Nanobody replacements against an ArsR family transcriptional regulator

The target is an ArsR family DNA-binding transcriptional regulator from Alphaproteobacteria.

Target sequence: MDETSALTAFAALSNESRLRVVKALVEAGPDGLSAGEIAERLGATPSRASFHLSALADAGLVTSTKQSRSVRYAVRFEAMGGLARYLLEDCCKGNATARSCCG

Starting nanobody, numbered sequentially along the chain: QVQLQESGGGLVQAGGSLRLSCAASGRTDGIIIMAWFRQTPGKEREFVAAIMTFIDFTLYADSVKGRLTISRGNAKNTVSLQMNVLKPDDTAVYYCAAVRVSDDKAYLYWGQGTQVTVSS

This is the structural model for those sequences.
Amino acid sequence: MDETSALTAFAALSNESRLRVVKALVEAGPDGLSAGEIAERLGATPSRASFHLSALADAGLVTSTKQSRSVRYAVRFEAMGGLARYLLEDCCKGNATARSCCG
Amino acid sequence: QVQLQESGGGLVQAGGSLRLSCAASGRTDGIIIMAWFRQTPGKEREFVAAIMTFIDFTLYADSVKGRLTISRGNAKNTVSLQMNVLKPDDTAVYYCAAVRVSDDKAYLYWGQGTQVTVSS
């Protein structure tokens, strides 16, 4: 994962609502959820859910797939793993003294 | 801001097991990853295992896959590393790490480390 992609992904996850969206998508499994289903689960408006889902998709953390009349979102676990490894190893070089490495 | 305390290290014979624990305290809101690294003298610190704590997604180094297991601990902001079928090559100082996110910044924190020694 390159630095630009990692910074975009990290920024997408540095928001409590988007962390909750990702958690809901993980719980839903590979079939995913629509924006309406995310909105219902989180007590948010459909437009707020769509905004968060778009930010996550633009960051490469979720996929969107058109199924019939709806768009369904699911987590990209390979991208999650890549971000975790970047933050733990590449961004901070494993340095014991680094307190801030992406931002 | 975040303090990490490892425990559970010690001396064990090859083939044995140990369970390491790491507890985070202080400013723990926004921790999204907790991880284990290990280091032998004269070598760079090496990744062992990580968990994305908000979704329980786990990652492992190939060298430990199937023998070491990271999981959430019983207490909040605690993770464990179950180490089975230990080999002399697993001898190292094991460090806990955590990534906290806030205000579009990531912060990486390290513990002091706990020694694991595997004798054959």

All structures and binding effects here are computer predictions, not measurements.

Round 1. Following V99I and Y107S in CDR3, the target is predicted to be bound less well than by the starting design, which remains the current lead. Binder Ile99 meets target Leu87 and Leu88 just as valine does. Binder Tyr107 lies against target Arg99 and Ser100, whereas the short serine only grazes Ser100. Losing the ring is a plausible cost, though the replacements are not tested separately.

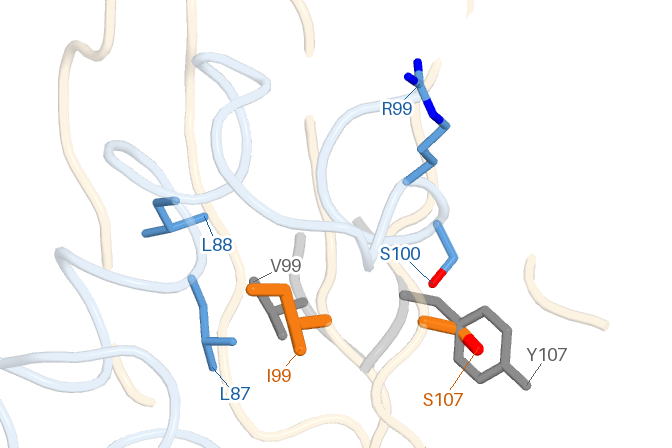
V99I and Y107S near target Leu87, Leu88, Arg99 and Ser100, with old side chains gray, new ones orange and target residues blue. Here and below, any dashes link polar atoms that lie close in one sampled model; a bond that most other predictions lack is treated as absent in the text.

Round 2. The CDR3 replacement A106P is predicted to strengthen binding, and this design becomes the current lead. Binder Ala106 touches target Phe10 and Cys102 and makes backbone hydrogen bonds to Cys101 and Cys102. Proline gives up those bonds in this model, keeps Phe10 and reaches target Leu87. Its compact nonpolar ring probably suits these hydrophobic helix residues, and it may also stiffen the loop in a useful shape.

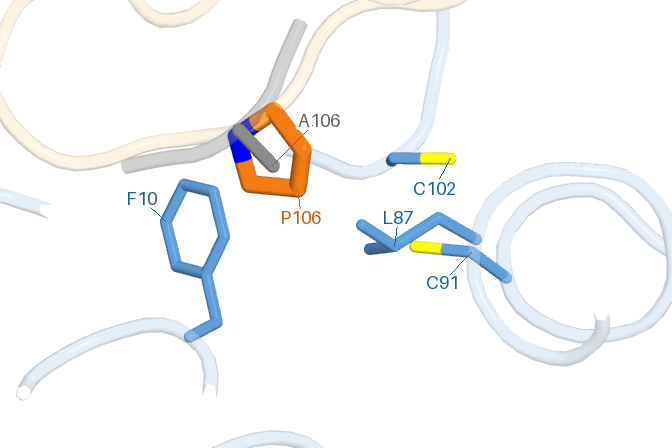
A106P with target Phe10, Leu87, Cys91 and Cys102.

Round 3. The predicted effect of L59P in CDR2, judged against the current lead, is a large reduction in binding. Binder Leu59 rests on target Gly81, Ala84 and Arg85, but with proline the model cannot place the nanobody reliably. Proline has less reach and no backbone NH, so it may both shrink the contact and distort the strand that supports it. Leucine stays.

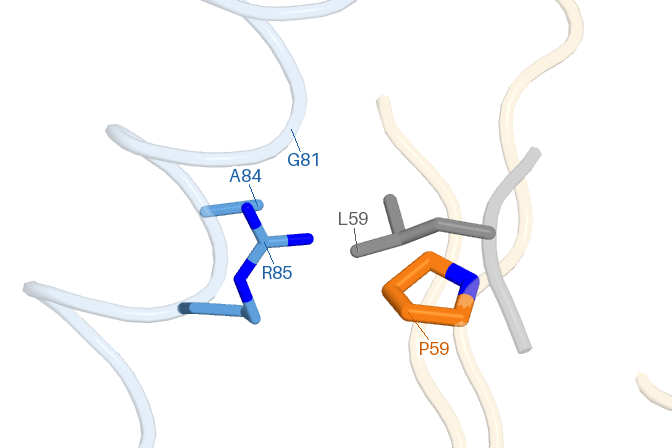
L59P with target Gly81, Ala84 and Arg85.

Round 4. With I32K in CDR1 and Y109I in CDR3, the target is expected to be bound less well than by the current lead, so both are dropped. Binder Ile32 only brushes target Leu87, lysine finds no consistent partner, and position 109 has none before or after. Binder Asp56 gains a salt bridge to target Lys23, while binder Pro106 loses target Phe10. The replacements may act indirectly, through loop shape, since their own contacts explain little.

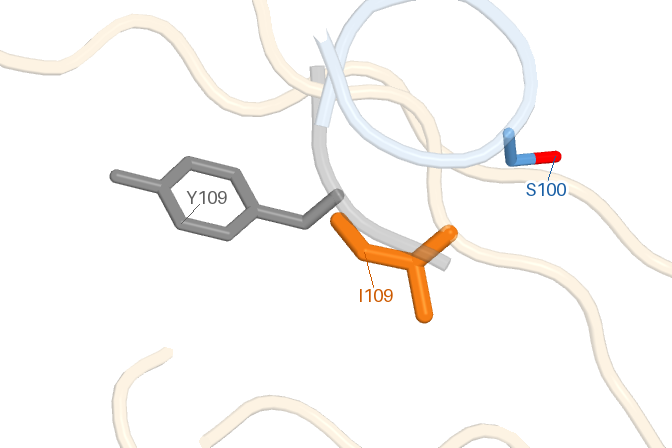
Y109I with target Ser100.

Round 5. M52H and F57Y, both in CDR2, are predicted to weaken binding greatly, and neither is kept. Binder Met52 covers target Met80 and Ala84, and binder Phe57 covers target Phe77, Met80 and Gly81. Histidine and tyrosine hydrogen-bond to the target backbone at Met80 and Phe77 respectively, but lose Ala84 and Gly81. The nanobody also shifts, taking its Ile33 off target Leu87 and Leu88. On this hydrophobic surface, the new bonds apparently cannot repay the disturbed packing.

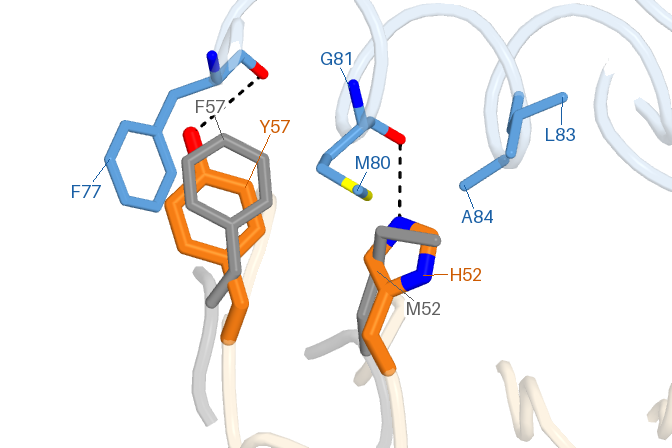
F57Y and M52H with target Phe77, Met80, Gly81, Leu83 and Ala84.

Round 6. The computed effect of I33L in CDR1 and K105H in CDR3 is a reduction in binding, leaving the current lead in place. Binder Ile33 touches target Ala84, Leu87 and Leu88, and leucine, branching farther from the backbone, misses Leu87. Binder Lys105 has only a marginal contact with target Phe10, which histidine does not sustain. Binder framework residues Phe37 and Phe47 also lose target Glu89 and Arg85, so the cost may be spread along that helix.

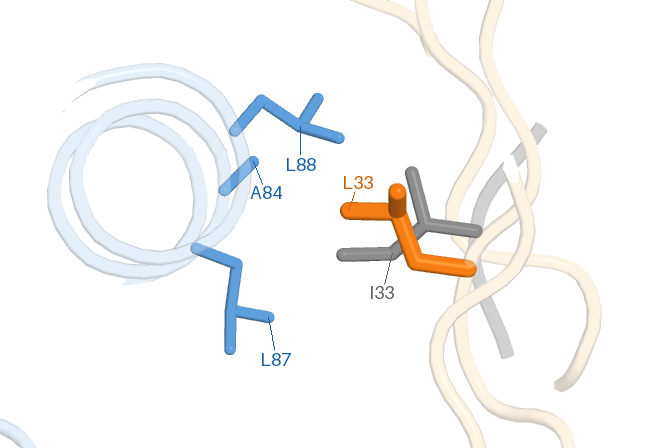
I33L with target Ala84, Leu87 and Leu88.

Round 7. Following A35F in CDR1 and F57S in CDR2, predicted binding is far weaker than for the current lead, and the pair is discarded. Binder Phe35 meets target Leu88, as alanine already does. Serine at binder position 57 is too short to hold the phenylalanine's contacts with target Phe77, Met80 and Gly81. That uncovered patch is a likely cost, but crowding by Phe35 could contribute, as binder Ile33 loses target Leu87 and Leu88.

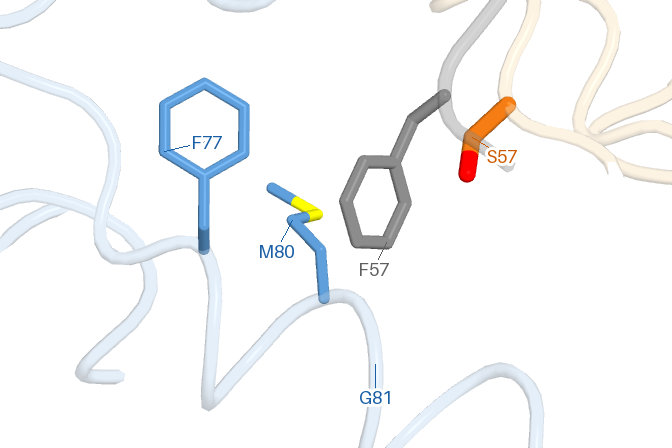
F57S with target Phe77, Met80 and Gly81.

Round 8. The CDR2 replacement F57M with the CDR3 replacement Y107D is modelled to weaken binding, so the current lead stands. Binder Met57 retains target Phe77 and Met80 but misses Gly81, where the absence of a side chain may leave room for a flat ring. Binder Asp107 keeps tyrosine's contact with target Ser100 and adds a hydrogen bond, while binder Val99 loses target Leu87 and Leu88. Phenylalanine looks preferable at 57, although every alternative comes with a second replacement.

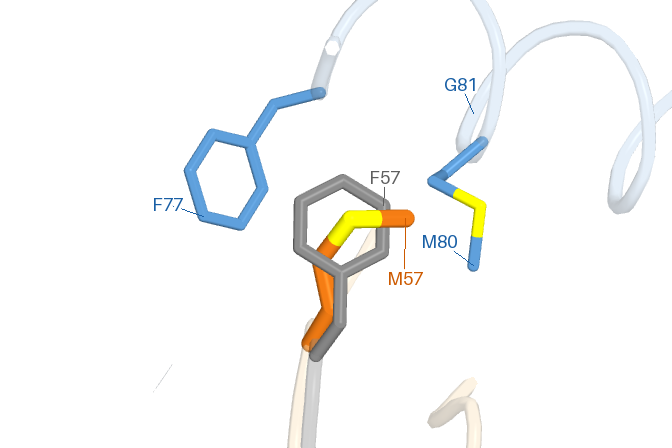
F57M with target Phe77, Met80 and Gly81.

Round 9. The effect of P106L in CDR3, judged against the current lead, is a large predicted reduction, and proline is retained. Leucine touches the same target residues, Phe10 and Leu87, but binder Ile33 and Val99 both lose target Leu87. Hydrophobicity alone therefore seems insufficient here. Proline's shape or backbone restraint probably helps the surrounding side chains settle.

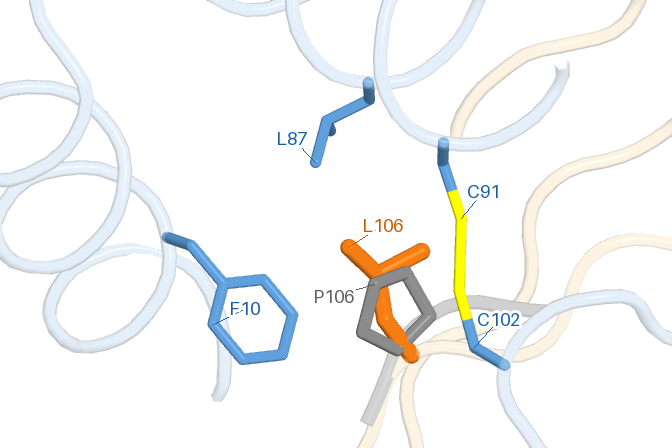
P106L with target Phe10, Leu87, Cys91 and Cys102.

Round 10. Following M52F in CDR2 and V101L in CDR3, the target is predicted to be bound better, and this design takes over as the current lead. Binder Phe52 covers target Met80 and Ala84 as methionine does, but offers a broader, more rigid nonpolar face. Binder Leu101 keeps valine's contact with target Phe10 and extends to Ser14. Either could improve the fit, and this round cannot divide the credit.

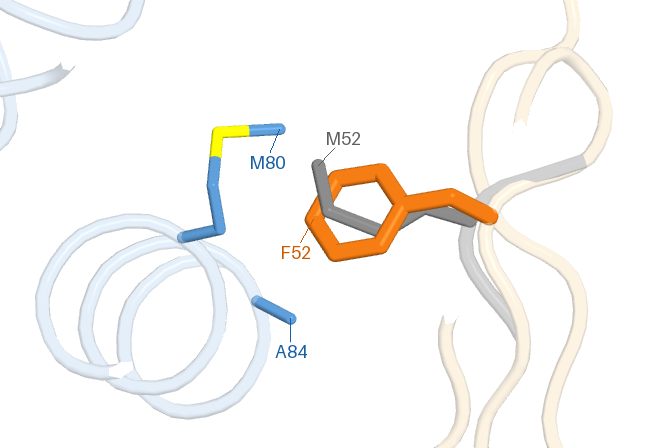
M52F with target Met80 and Ala84.

Round 11. L101F and D104H in CDR3 are predicted to leave binding about as it is, and neither is adopted. Binder Phe101 adds target Leu13 and Leu87 to leucine's contacts with Phe10 and Ser14. Binder Asp104 skims target Phe10 and Ser14, and histidine skims only Phe10. Meanwhile, binder Ile55 loses target Val22, so the wider reach of the ring may be offset elsewhere.

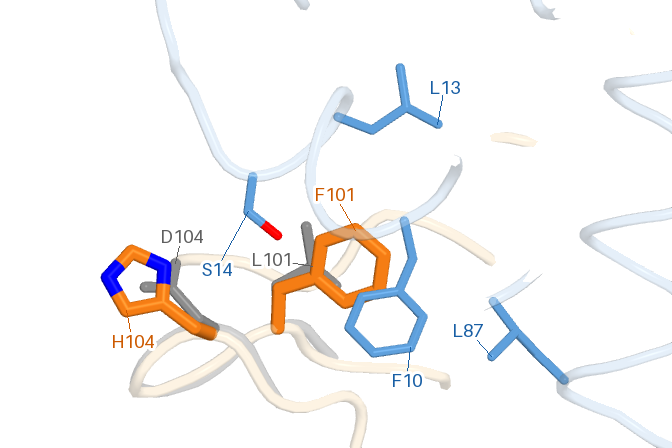
L101F and D104H with target Phe10, Leu13, Ser14 and Leu87.

Round 12. The modelled effect of F54Y in CDR2 with L101F in CDR3 is weaker binding than the current lead, which is unchanged. Binder Phe54 sits against target Leu19 and Val22, but tyrosine keeps only Leu19. This time binder Phe101 reaches just target Phe10 and Ser14, like leucine. Since L101F belongs to a neutral pair in round 11, suspicion falls on placing a hydroxyl beside a hydrophobic patch.

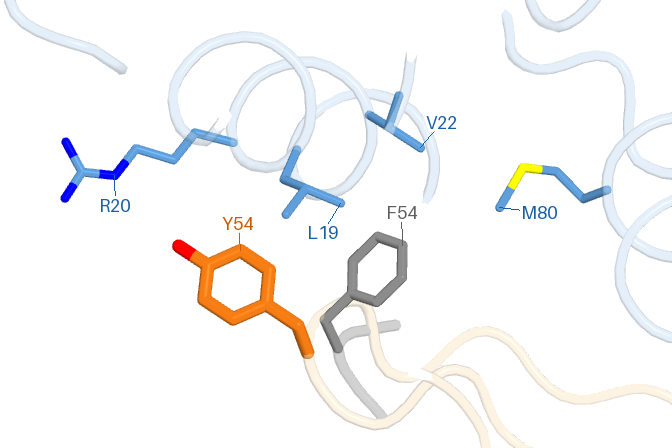
F54Y with target Leu19, Arg20, Val22 and Met80.

Round 13. With I55V in CDR2 and P106Y in CDR3, the target is expected to be bound less well than by the current lead, and both are set aside. Binder Ile55 spans target Val22, Lys23 and Val26, and the shorter valine misses Val22. In this lead, binder Pro106 touches target Phe10, Leu87, Cys101 and Cys102, with a backbone hydrogen bond to Cys101. Tyrosine gains target Cys91 but loses Cys102 and that bond. Shorter reach at 55 and lost restraint at 106 could both matter.

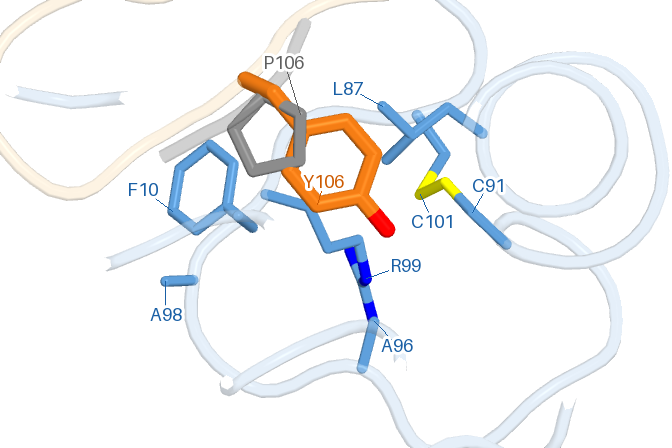
P106Y with target Phe10, Leu87, Cys91 and Cys101.

Round 14. The CDR3 replacements V99I and L108F leave predicted binding roughly unchanged and are not carried forward. Binder Ile99 again matches valine on target Leu87 and Leu88. Binder Leu108 touches target Cys92 and makes a backbone hydrogen bond to target Arg99, which phenylalanine trades for contacts with target Leu87, Ser100 and Cys101. Binder Ala35, Phe37 and Phe47 lose contacts along the Leu88 helix, so gains and losses may cancel.

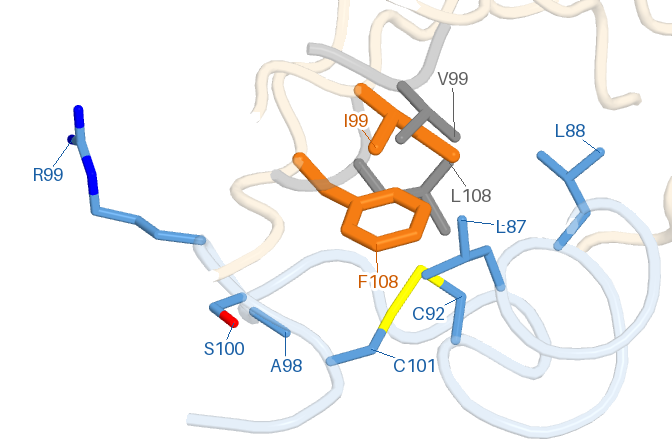
L108F and V99I with target Leu87, Leu88, Cys92, Ser100 and Cys101.

Round 15. The predicted effect of F54L in CDR2 is a large reduction in binding, so the current lead keeps phenylalanine. Its ring packs against target Leu19 and Val22, whereas leucine makes only glancing contact with target Leu19 and Lys23. A new salt bridge from binder Asp56 to target Lys23 does not compensate. Taken with the tyrosine variant, this suggests that the site needs both the size of an aromatic ring and a nonpolar tip.

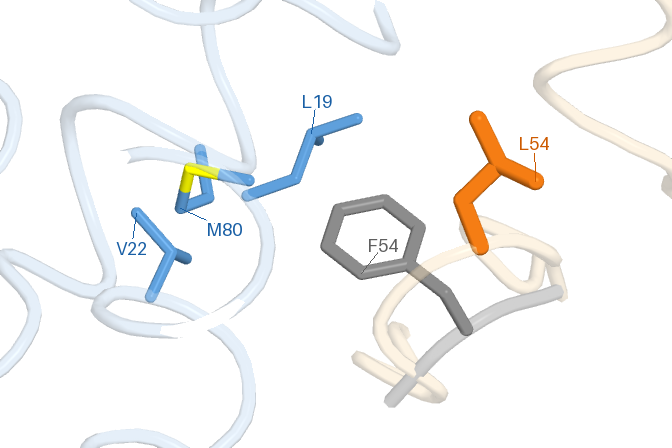
F54L with target Leu19, Val22 and Met80.

Round 16. Following L101T and D104G in CDR3, the target is predicted to be bound better, making this design the current lead. Binder Thr101 preserves leucine's contacts with target Phe10 and Ser14 and adds a hydrogen bond to Ser14. Binder Gly104, like aspartate, barely reaches the target, but it removes a charge and allows the loop more backbone freedom. Binder Ile32 gains target Phe10 and Leu13, and binder Val99 gains Phe10. The pair seems to allow closer seating, though the share of each is unknown.

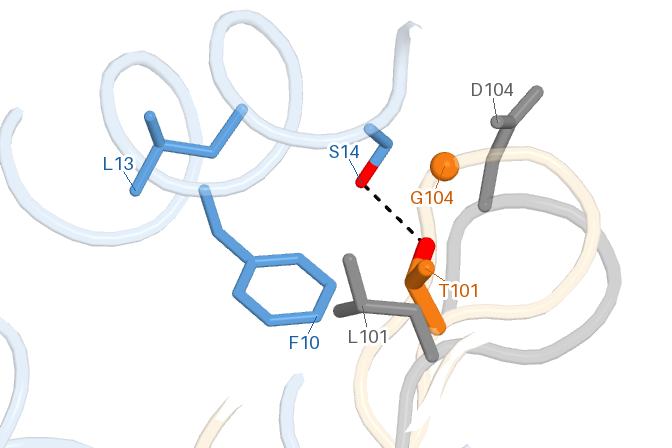
L101T and D104G with target Phe10, Leu13 and Ser14.

Round 17. I33E in CDR1 and L108Q in CDR3 are predicted to weaken binding sharply, and both are rejected. In the current lead, binder Ile33 contacts target Ala84 and Leu88, and binder Leu108 contacts target Cys92. The variant yields no trustworthy placement, so its contacts cannot be read. Burying a glutamate against nonpolar side chains would be costly, and the polar glutamine may add to the problem.

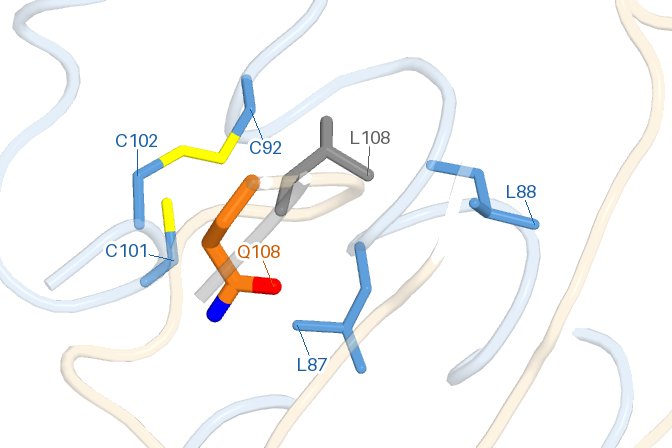
L108Q, laid onto the earlier design's pose, with target Leu87, Leu88, Cys92, Cys101 and Cys102.

Round 18. The effect of the CDR2 reversion F52M, judged against the current lead, is a predicted reduction, so phenylalanine stays. Methionine holds target Met80 but loses Ala84, while binder Ile32 loses target Leu13 and binder Val99 loses target Phe10. This single replacement shows that Phe52 contributes in this design, probably by filling the space over the helix more completely.

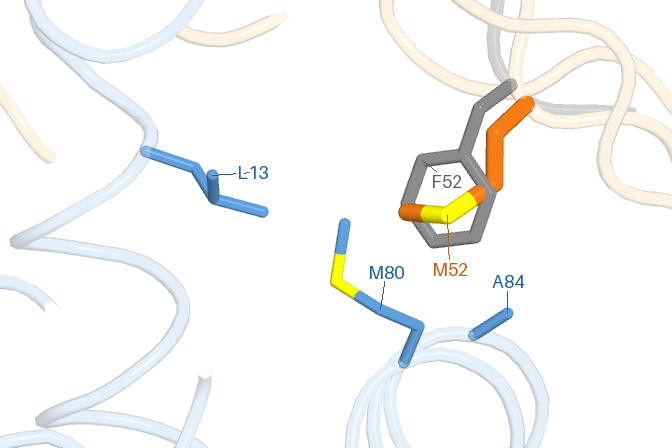
F52M with target Leu13, Met80 and Ala84.

The best design overall comes from round 16 and differs from the start by M52F, V101T, D104G and A106P. It is predicted to bind far better than the starting nanobody, and its interface is modelled with confidence.

Final sequence: QVQLQESGGGLVQAGGSLRLSCAASGRTDGIIIMAWFRQTPGKEREFVAAIFTFIDFTLYADSVKGRLTISRGNAKNTVSLQMNVLKPDDTAVYYCAAVRTSDGKPYLYWGQGTQVTVSS

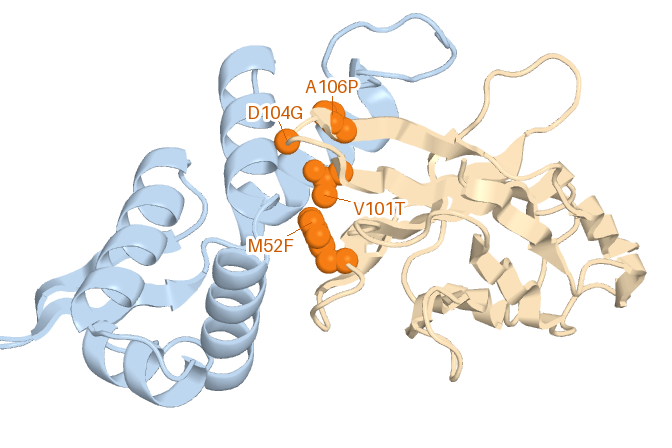
The whole final complex, with the target pale blue, the binder pale orange and side chains that differ from the start as orange spheres.

For this target, the predictions favor close nonpolar packing against its helices. In CDR2, they favor phenylalanine at 52 over target Met80 and Ala84, at 54 against target Leu19 and Val22, and, less directly tested, at 57 over target Phe77, Met80 and Gly81. Binder Ile55 and Leu59 extend that surface. Target Leu88 is surrounded by binder Ile33, Ala35, Phe37 and Val99, which appear best kept nonpolar.

In CDR3, the predictions favor proline at 106, against target Leu7, Phe10 and Leu87. They also favor threonine at 101, where it can hydrogen-bond to target Ser14, paired with glycine at 104.

They argue against proline at binder position 59, leucine at 54 or 106, and, on the evidence of paired replacements, polar or charged side chains at 33, 52, 54 and 57. An added hydrogen bond or salt bridge is unlikely to help if the hydrophobic packing suffers along with it.